The target is a bacterial YheU family protein, possibly a single domain of it.

Target sequence: MSEIDARLIEVPFEQLTPEALQGVLEEYCTRGGYESEISLESRIAEIRRRLAAGQARLVFDPEEGLVNVVERRV

Starting antibody Fv, numbered sequentially along each chain: VH: QVQLQESGPGLVAPSQSLSITCTVSGFSLKTKVFNWVRQPPGKGLEWLGMIAKEDIEFYNSALKSRLSISKDNSKSQVFLKMNSLHTDDTARYYCARGRRVTLDYWGQGTTVTVSS VL: DIVLTQSPASLSASVGETVTITCRASGNIGIFLAWYQQKQGKSPQLLVYYTDELEDGVPSRFSGSGSGTQYSLKINSLQPDDFGSYYCQHASPISTFGGGTKLEIK

Modelled complex:
Amino acid sequence: MSEIDARLIEVPFEQLTPEALQGVLEEYCTRGGYESEISLESRIAEIRRRLAAGQARLVFDPEEGLVNVVERRV
Amino acid sequence: QVQLQESGPGLVAPSQSLSITCTVSGFSLKTKVFNWVRQPPGKGLEWLGMIAKEDIEFYNSALKSRLSISKDNSKSQVFLKMNSLHTDDTARYYCARGRRVTLDYWGQGTTVTVSS
Amino acid sequence: DIVLTQSPASLSASVGETVTITCRASGNIGIFLAWYQQKQGKSPQLLVYYTDELEDGVPSRFSGSGSGTQYSLKINSLQPDDFGSYYCQHASPISTFGGGTKLEIK
């Protein structure tokens, strides 16, 4: 996994409580407002599927203090 | 002047729960992240968990089933709860402010003894 | 989870000497290694973050280095105030500490 910016820290989503994971995804999806025809629930569900399939991962940005979802490539 | 102060029960029986409060001053609670760290007598530091901005929580994987971290921004307080205590949980418990995931200010710690 | 192995576990040195403490990570942790000093009976204090960045107020005789899985803290020209315990940390949302190195006066 050499594609992660060296200033970002991977957070294994499996190590979060269900409540913490839900909160991370809600914050990520609504950061700066949420304007989409796709519901928040549907967007979170898609990210959950991609995380579970190994197609995405969570990264922490220590400068911003925020968690982002990024695409994972093998 | 940044200040963190832990307040806890001192002595707790095995199998009971531990609750510790960290009271902070000198900065807004919501602009920083907070960590709990413990140190058994004569031993090293053990990271327990962190509550980040927007109440996102991270925990030591070996302990996460027993730990809960929360905060109350209006009271400038951060809380640690640990369930199902063992004598091995005897330690000095610290709260610490996180900055770029490092711990730049620490409380003085509070000692918790788990004993019959 | 990342495991940090510090060496040596204890170290004796004289004022004026230069010492190096090492921290080995079980996996690649990039720049996210911090160092703390803890004097007897006191809370830990941050010395170094991002592997080699000195916290404000830390004397320049302290320096950090390393990459990947191998990291070091170097203390040049030891002063009496430098004796105590030192801990490395994988500075991460899910974090770990090394086992510590006790630095004693010879």
């Amino acid at each position: 996994m050499s594609e992660i910016d060296a200033r970002l820290i991977e957070v294994p989503f499996e190590q979060l409580t269900p409540e913490a994971l839900q909160g991370v995804l809600e914050e990520y999806c609504t950061r700066g407002g949420y304007e989409s025809e796709i519901s928040l629930e549907s967007r979170i569900a898609e990210i959950r599927r991609r995380l579970a399939a190994g197609q995405a991962r969570l990264v922490f940005d220590p400068e911003e203090g925020l968690v982002n979802v990024v695409e994972r490539r093998v | 002047q940044v200040q963190l102060q832990e307040s806890g029960p001192g002595l707790v029986a095995p199998s009971q729960s531990l609750s510790i409060t960290c009271t902070v001053s000198g900065f807004s609670l919501k602009t920083k992240v907070f960590n709990w760290v413990r140190q058994p007598p004569g031993k090293g530091l053990e990271w327990l968990g962190m509550i980040a901005k927007e109440d996102i929580e991270f925990y030591n994987s070996a302990l996460k089933s027993r730990l809960s971290i929360s905060k109350d921004n209006s009271k400038s307080q951060v809380f640690l709860k640990m369930n199902s205590l063992h004598t091995d949980d005897t330690a000095r418990y610290y709260c610490a402010r996180g900055r770029r995931v490092t711990l730049d200010y620490w409380g003085q710690g509070t000692t918790v003894t788990v004993s019959s | 989870d990342i495991v940090l192995t510090q060496s040596p576990a204890s170290l004796s040195a004289s004022v004026g000497e230069t010492v190096t403490i090492t921290c080995r990570a079980s996996g690649n942790i990039g720049i996210f290694l911090a160092w703390y000093q803890q004097k007897q009976g006191k809370s830990p204090q941050l010395l170094v973050y991002y592997t080699d960045e000195l916290e404000d107020g830390v004397p320049s005789r302290f320096s950090g280095s390393g990459s990947g899985t191998q990291y070091s803290l170097k203390i040049n020209s030891l002063q009496p105030d430098d004796f105590g315990s030192y801990y490395c940390q994988h500075a991460s949302p899910i974090s770990t500490f090394g086992g510590g190195t006790k630095l004693e006066i010879k």

All structures and binding effects described here come from computer prediction, not from laboratory measurement.

Q: What happens with valine in place of heavy Ile56, lysine in place of light Phe32 and aspartate in place of light Pro93?

A: Predicted binding is sharply reduced. In the parent sequence, meaning the best design so far, Ile56 rests against target Val24, Phe32 against target Arg7, Ile9 and Pro62, and Pro93 against target Ile9, Val11 and Phe60. The variant cannot be placed reliably. Putting charges on largely greasy surfaces is probably costly, though no single swap can be blamed.

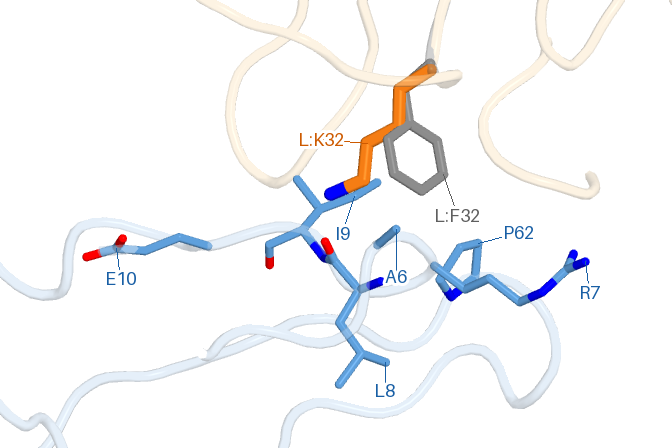
Lysine in place of light Phe32, overlaid on the parent's pose near target Arg7, Ile9 and Pro62, with the old side chain gray, the new one orange and target residues blue. Each close-up shows one of several predicted models, with close polar atoms joined by dashes; only those that persist from model to model count as bonds in the text.

Q: How does proline in place of heavy Phe58 fare?

A: The predicted effect is strongly negative. This CDR-H2 ring covers target Val11 and Leu16, and with proline no dependable pose emerges. Proline has far less reach and may also distort the local backbone.

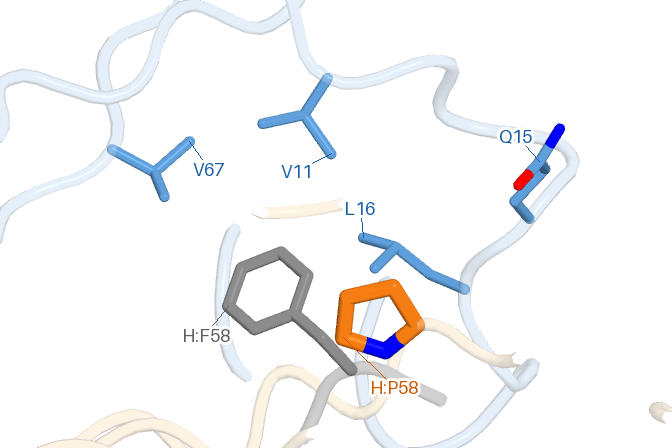
Proline in place of heavy Phe58, with target Val11 and Leu16.

Q: What about isoleucine in place of light Tyr50?

A: Predicted affinity falls steeply. Tyr50, in CDR-L2, hydrogen-bonds to target Glu63. Isoleucine has no hydroxyl to offer that carboxylate, which may be why the modelled complex becomes uncertain.

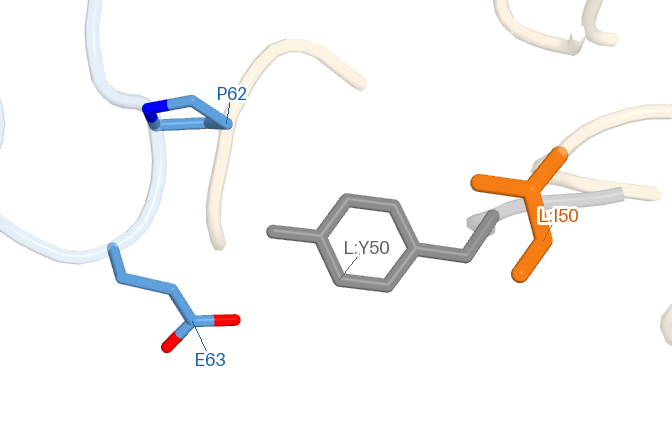
Isoleucine in place of light Tyr50, with target Pro62 and Glu63.

Q: What comes of tyrosine in place of both heavy Phe58 and heavy Arg100, with valine in place of light Ser92?

A: The variant scores far below the parent sequence in predicted binding, and its placement is unreliable. Arg100, in CDR-H3, forms a salt bridge with target Glu63 that tyrosine cannot reproduce. Position 58 also gains a hydroxyl beside hydrophobic residues, while Ser92, which only grazes target Ile9, becomes bulkier. Any of these could contribute.

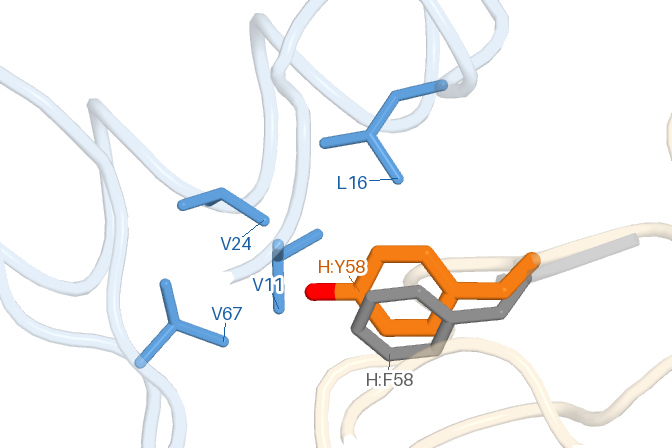
Tyrosine in place of heavy Phe58, overlaid on the parent's pose near target Val11 and Leu16.

Q: And isoleucine in place of heavy Arg100, asparagine in place of light Tyr50 and phenylalanine in place of light Pro93?

A: Together they are predicted to impair binding severely. Target Glu63 loses its arginine and tyrosine partners at once, and a large ring replaces the compact proline beside target Ile9 and Phe60. Lost polar bonds and crowding are both plausible, but without a trustworthy pose they cannot be separated.

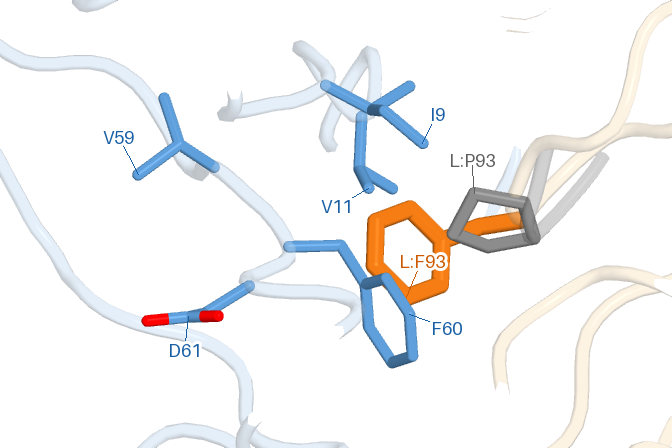
Phenylalanine in place of light Pro93, overlaid on the parent's pose near target Ile9, Val11 and Phe60.

Q: What does tyrosine in place of light Ser92 do?

A: Predicted binding is greatly reduced, and no clear pose remains. The CDR-L3 serine only brushes target Ile9, so lost contact explains little. There may simply be no room for a ring here.

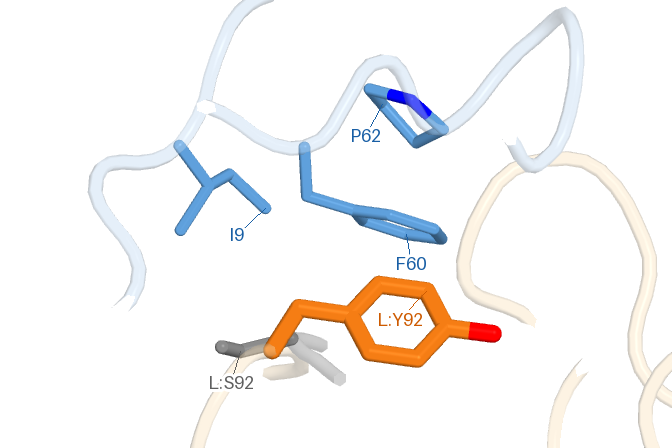
Tyrosine in place of light Ser92, with target Ile9, Phe60 and Pro62.

Q: How does asparagine in place of light Tyr50 do alone?

A: Its predicted effect is negative, and the pose is again uncertain. Asparagine can donate a hydrogen bond, but is much shorter than tyrosine and probably cannot reach target Glu63. Polarity alone seems insufficient.

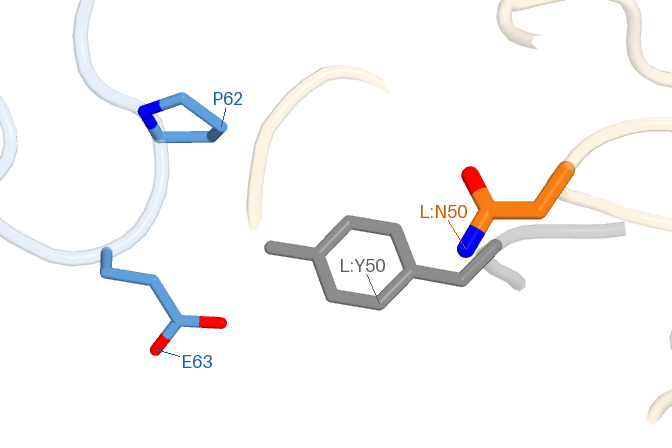
Asparagine in place of light Tyr50, with target Pro62 and Glu63.

Q: What about aspartate in place of heavy Arg100, isoleucine in place of light Phe32 and valine in place of light Pro93?

A: Predicted affinity falls. Aspartate puts a negative charge where arginine paired with target Glu63, which would be expected to repel it. The light swaps reshape the hydrophobic contacts around target Ile9. With no convincing pose, each swap's share is unknown.

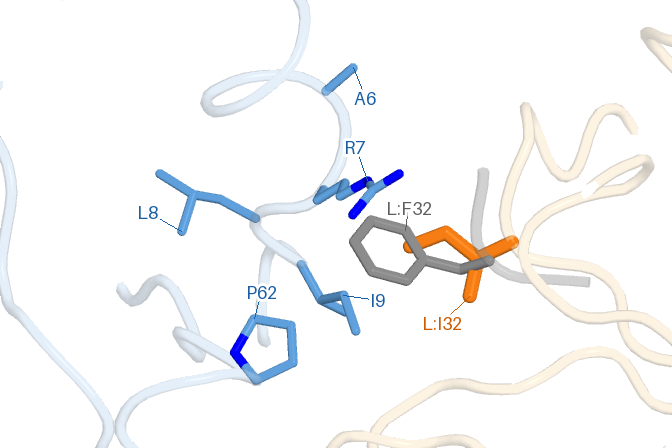
Isoleucine in place of light Phe32, with target Arg7, Ile9 and Pro62.

Q: What happens with only valine in place of light Pro93?

A: Predicted binding is improved, and this variant becomes the parent sequence. Valine keeps proline's contacts with target Ile9 and Phe60 but gives up Val11, and light Ile94 leaves target Gln15. Meanwhile heavy Lys53 gains contact with target Gly65 and Leu66, and heavy Glu54 with Leu66. A small, branched side chain may let the whole antibody settle differently. Evidently a useful swap can hide within a losing combination.

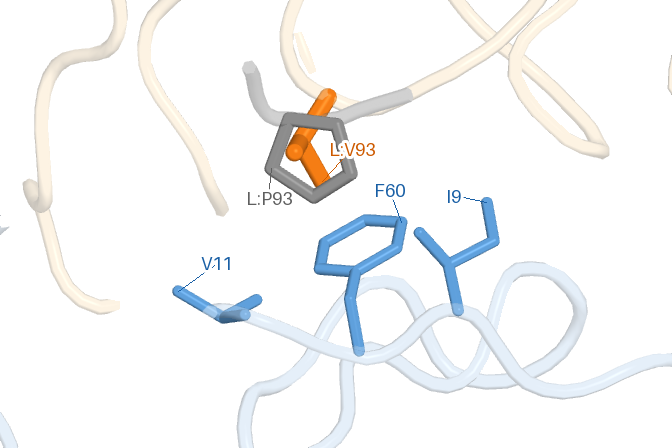
Valine in place of light Pro93, with target Ile9, Val11 and Phe60.

Q: How does asparagine in place of heavy Arg100 fare?

A: It scores below the new parent sequence in predicted binding. Arginine lies along target Glu63, forms the salt bridge and makes a backbone hydrogen bond with target Pro62. Asparagine still bonds to the Pro62 backbone and leans on that residue, but loses Glu63. Heavy Lys53 and Glu54 also let go of target Leu66, and Glu54 loses its hydrogen bond to the target Val67 backbone. Arginine's length and charge both seem useful.

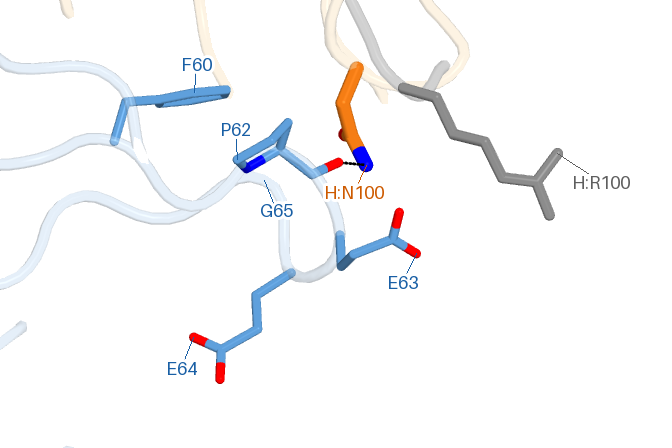
Asparagine in place of heavy Arg100, with the parent overlaid on the new pose near target Pro62 and Glu63.

Q: What does isoleucine in place of light Phe32 do by itself?

A: Predicted affinity drops a long way, leaving no credible pose. The CDR-L1 ring spans target Arg7, Ile9 and Pro62. Isoleucine is also hydrophobic, so the likely loss is the broad, flat surface that covers them together.

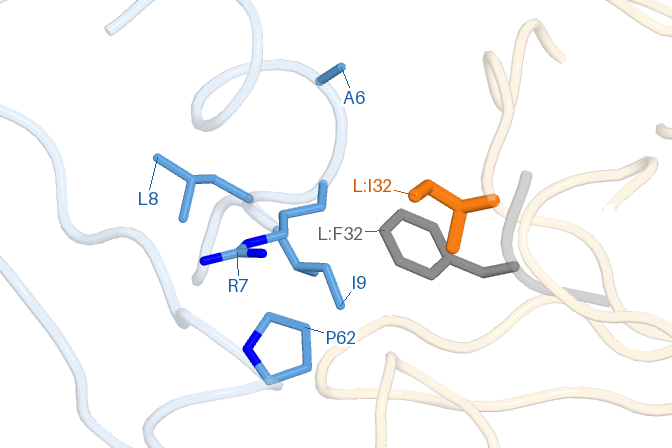
Isoleucine in place of light Phe32, with target Arg7, Ile9 and Pro62.

Q: What comes of threonine in place of heavy Ala52, arginine in place of heavy Lys53 and lysine in place of heavy Glu54?

A: The predicted effect is positive, and all three CDR-H2 swaps join the parent sequence. Threonine sits against target Phe60, which alanine hardly reached. Arg53 keeps the hydrogen bond to the target Glu64 backbone and adds a backbone bond with target Gly65, though it contacts the side chains of Glu64 and Leu66 less.

Glu54 sat close to the like charge of target Glu27. Lysine still touches Glu27 and Leu66 without that repulsion, although the bond to the target Val67 backbone goes. Charge relief is an appealing explanation, but credit belongs to the group.

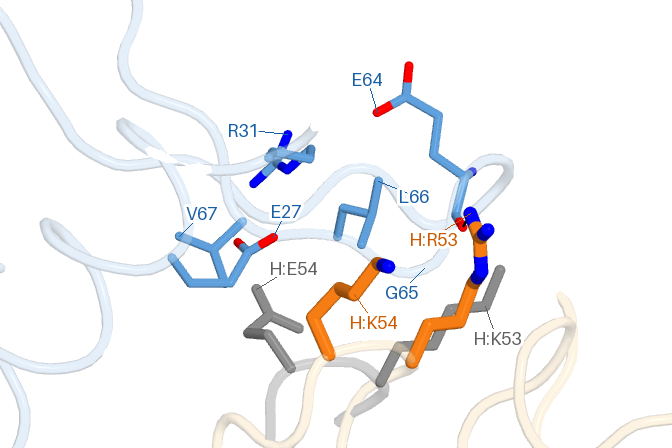
Arginine in place of heavy Lys53 and lysine in place of heavy Glu54, with target Glu27, Glu64, Gly65 and Leu66.

Q: What about leucine in place of heavy Phe58?

A: This swap is predicted to impair binding badly. The ring now rests on target Val11 and Val67, whereas leucine meets Leu16 instead. Heavy Lys64 gains a hydrogen bond to the target Gln15 backbone, but heavy Val33 and Arg53 lose interactions with target Gly65, and heavy Thr52 leaves target Phe60. The ring may help hold its neighbours in position.

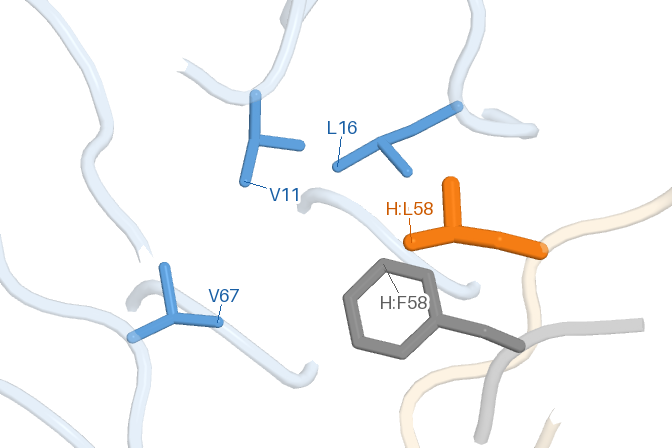
Leucine in place of heavy Phe58, with target Val11, Leu16 and Val67.

Q: How does serine in place of heavy Asp55 fare?

A: Predicted binding is essentially unchanged, so aspartate stays. Neither side chain makes lasting contact with the target, which probably explains why removing this charge matters so little.

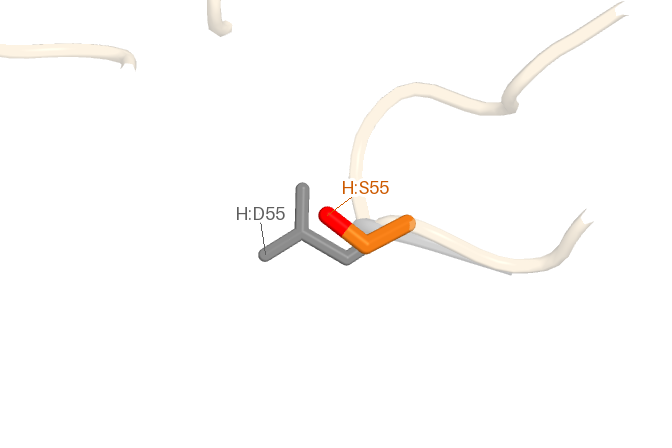
Serine in place of heavy Asp55, with no target residue close enough to be drawn.

Q: And leucine in place of heavy Ile56?

A: Predicted affinity rises, and leucine is carried forward. Both residues lie against Val24 on a target helix. Heavy Met50 actually loses contact with target Phe60, and heavy Arg53 loses its backbone bond with target Gly65. The contacts do not explain the gain, though leucine's different branching may fit better.

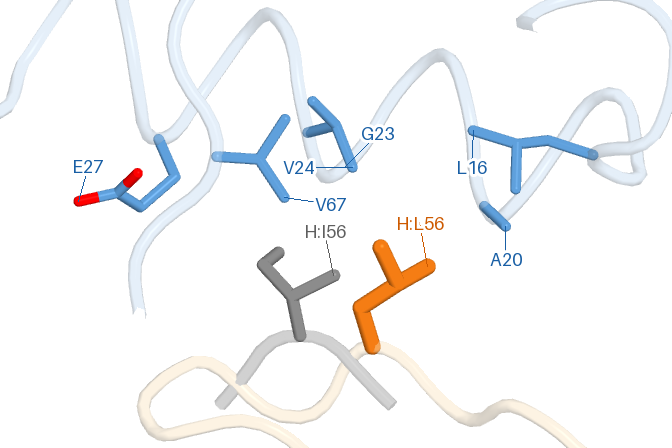
Leucine in place of heavy Ile56, with target Ala20, Val24 and Val67.

Q: What happens with alanine in place of heavy Thr52, isoleucine in place of heavy Leu56 and leucine in place of heavy Val101?

A: Predicted binding is reduced. Alanine still meets target Phe60, and isoleucine adds target Ala20 and Val67 to Val24. Heavy Met50 regains Phe60, while heavy Arg53 recovers its Gly65 bond and forms a salt bridge with target Glu64. However, Leu101 keeps target Phe60 and Pro62 but loses valine's contact with Ile9, and heavy Lys54 leaves target Glu27. Those losses may matter, as may undoing Leu56, but extra contacts clearly do not guarantee a better prediction.

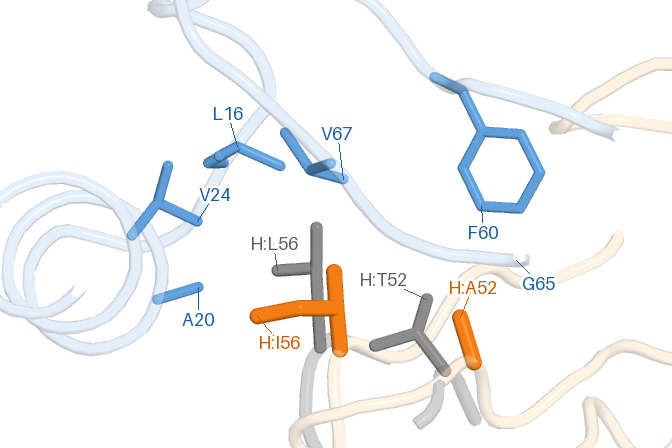
Isoleucine in place of heavy Leu56 and alanine in place of heavy Thr52, with target Ala20, Val24, Phe60 and Val67.

Q: What does serine in place of heavy Arg53 do?

A: The variant scores below the parent sequence in predicted affinity. Arginine hydrogen-bonds to the target Glu64 backbone and lies across Gly65 and Leu66. Serine loses the bond and only skims those residues. Heavy Thr52 also leaves target Phe60, although heavy Met50 gains it and heavy Leu56 reaches target Val67. This position appears to need a long side chain.

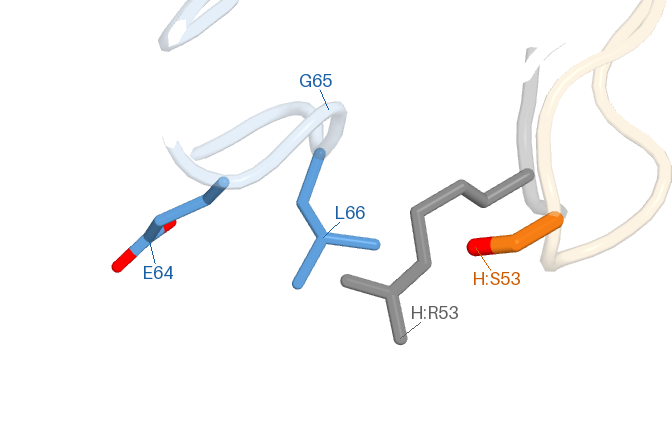
Serine in place of heavy Arg53, with target Glu64, Gly65 and Leu66.

Q: What about serine in place of light Tyr50?

A: The predicted effect is large and negative. Serine has a hydroxyl, but the hydrogen bond to target Glu63 disappears with no steady contact replacing it. Heavy Phe58 gains target Leu16, while heavy Thr52, Arg53 and Arg100 lose interactions with target Phe60, Leu66 and Pro62, respectively. As the isoleucine and asparagine variants suggest, this site seems to need both reach and a donor.

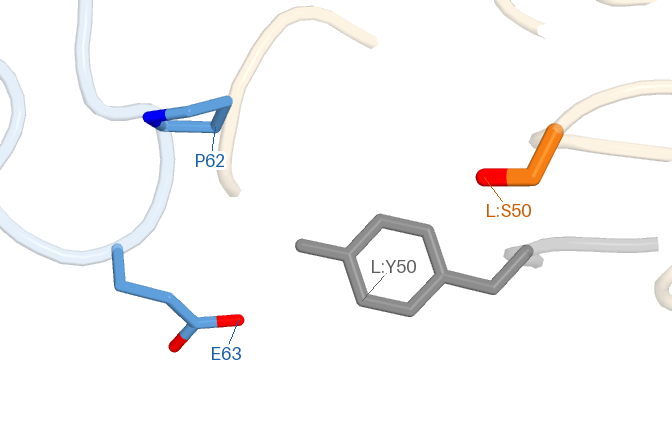
Serine in place of light Tyr50, with target Pro62 and Glu63.

The best design overall combines light Val93 with heavy Thr52, Arg53, Lys54 and Leu56. Its predicted binding is far better than the starting antibody's, and its interface is modelled with confidence.

Final sequence: VH: QVQLQESGPGLVAPSQSLSITCTVSGFSLKTKVFNWVRQPPGKGLEWLGMITRKDLEFYNSALKSRLSISKDNSKSQVFLKMNSLHTDDTARYYCARGRRVTLDYWGQGTTVTVSS VL: DIVLTQSPASLSASVGETVTITCRASGNIGIFLAWYQQKQGKSPQLLVYYTDELEDGVPSRFSGSGSGTQYSLKINSLQPDDFGSYYCQHASVISTFGGGTKLEIK

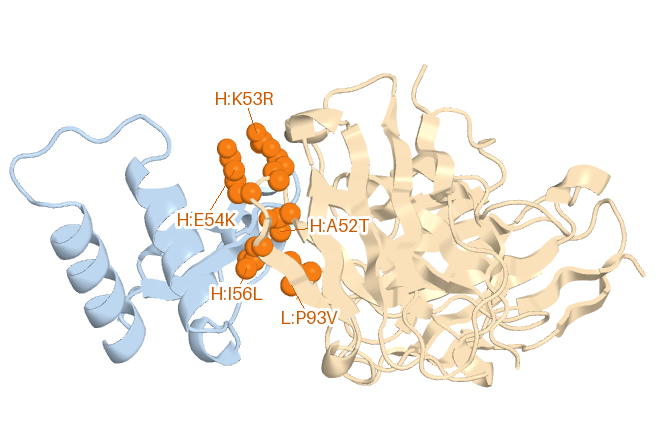
The final complex, with the target pale blue, the antibody pale orange and side chains that differ from the start as orange spheres.

For this target, the predictions favor a close hydrophobic fit around its Ile9 and Phe60, supplied by compact valines at light 93 and heavy 101, with heavy Val33 and Thr52 also on Phe60. They favor phenylalanine at light 32, over target Arg7 and Ile9, and at heavy 58, over target Val11. Leucine at heavy 56 suits target Val24.

At the target's acidic residues, the predictions favor long polar side chains: heavy Arg100 and light Tyr50 for Glu63, and heavy Arg53 for the Glu64 backbone. Heavy Lys54 beside Glu27 belongs to the favored design, though it was never tested alone. The predictions argue against shortening the partners of Glu63 and Glu64, trading the phenylalanines for non-aromatic residues, or putting a large ring at light 92.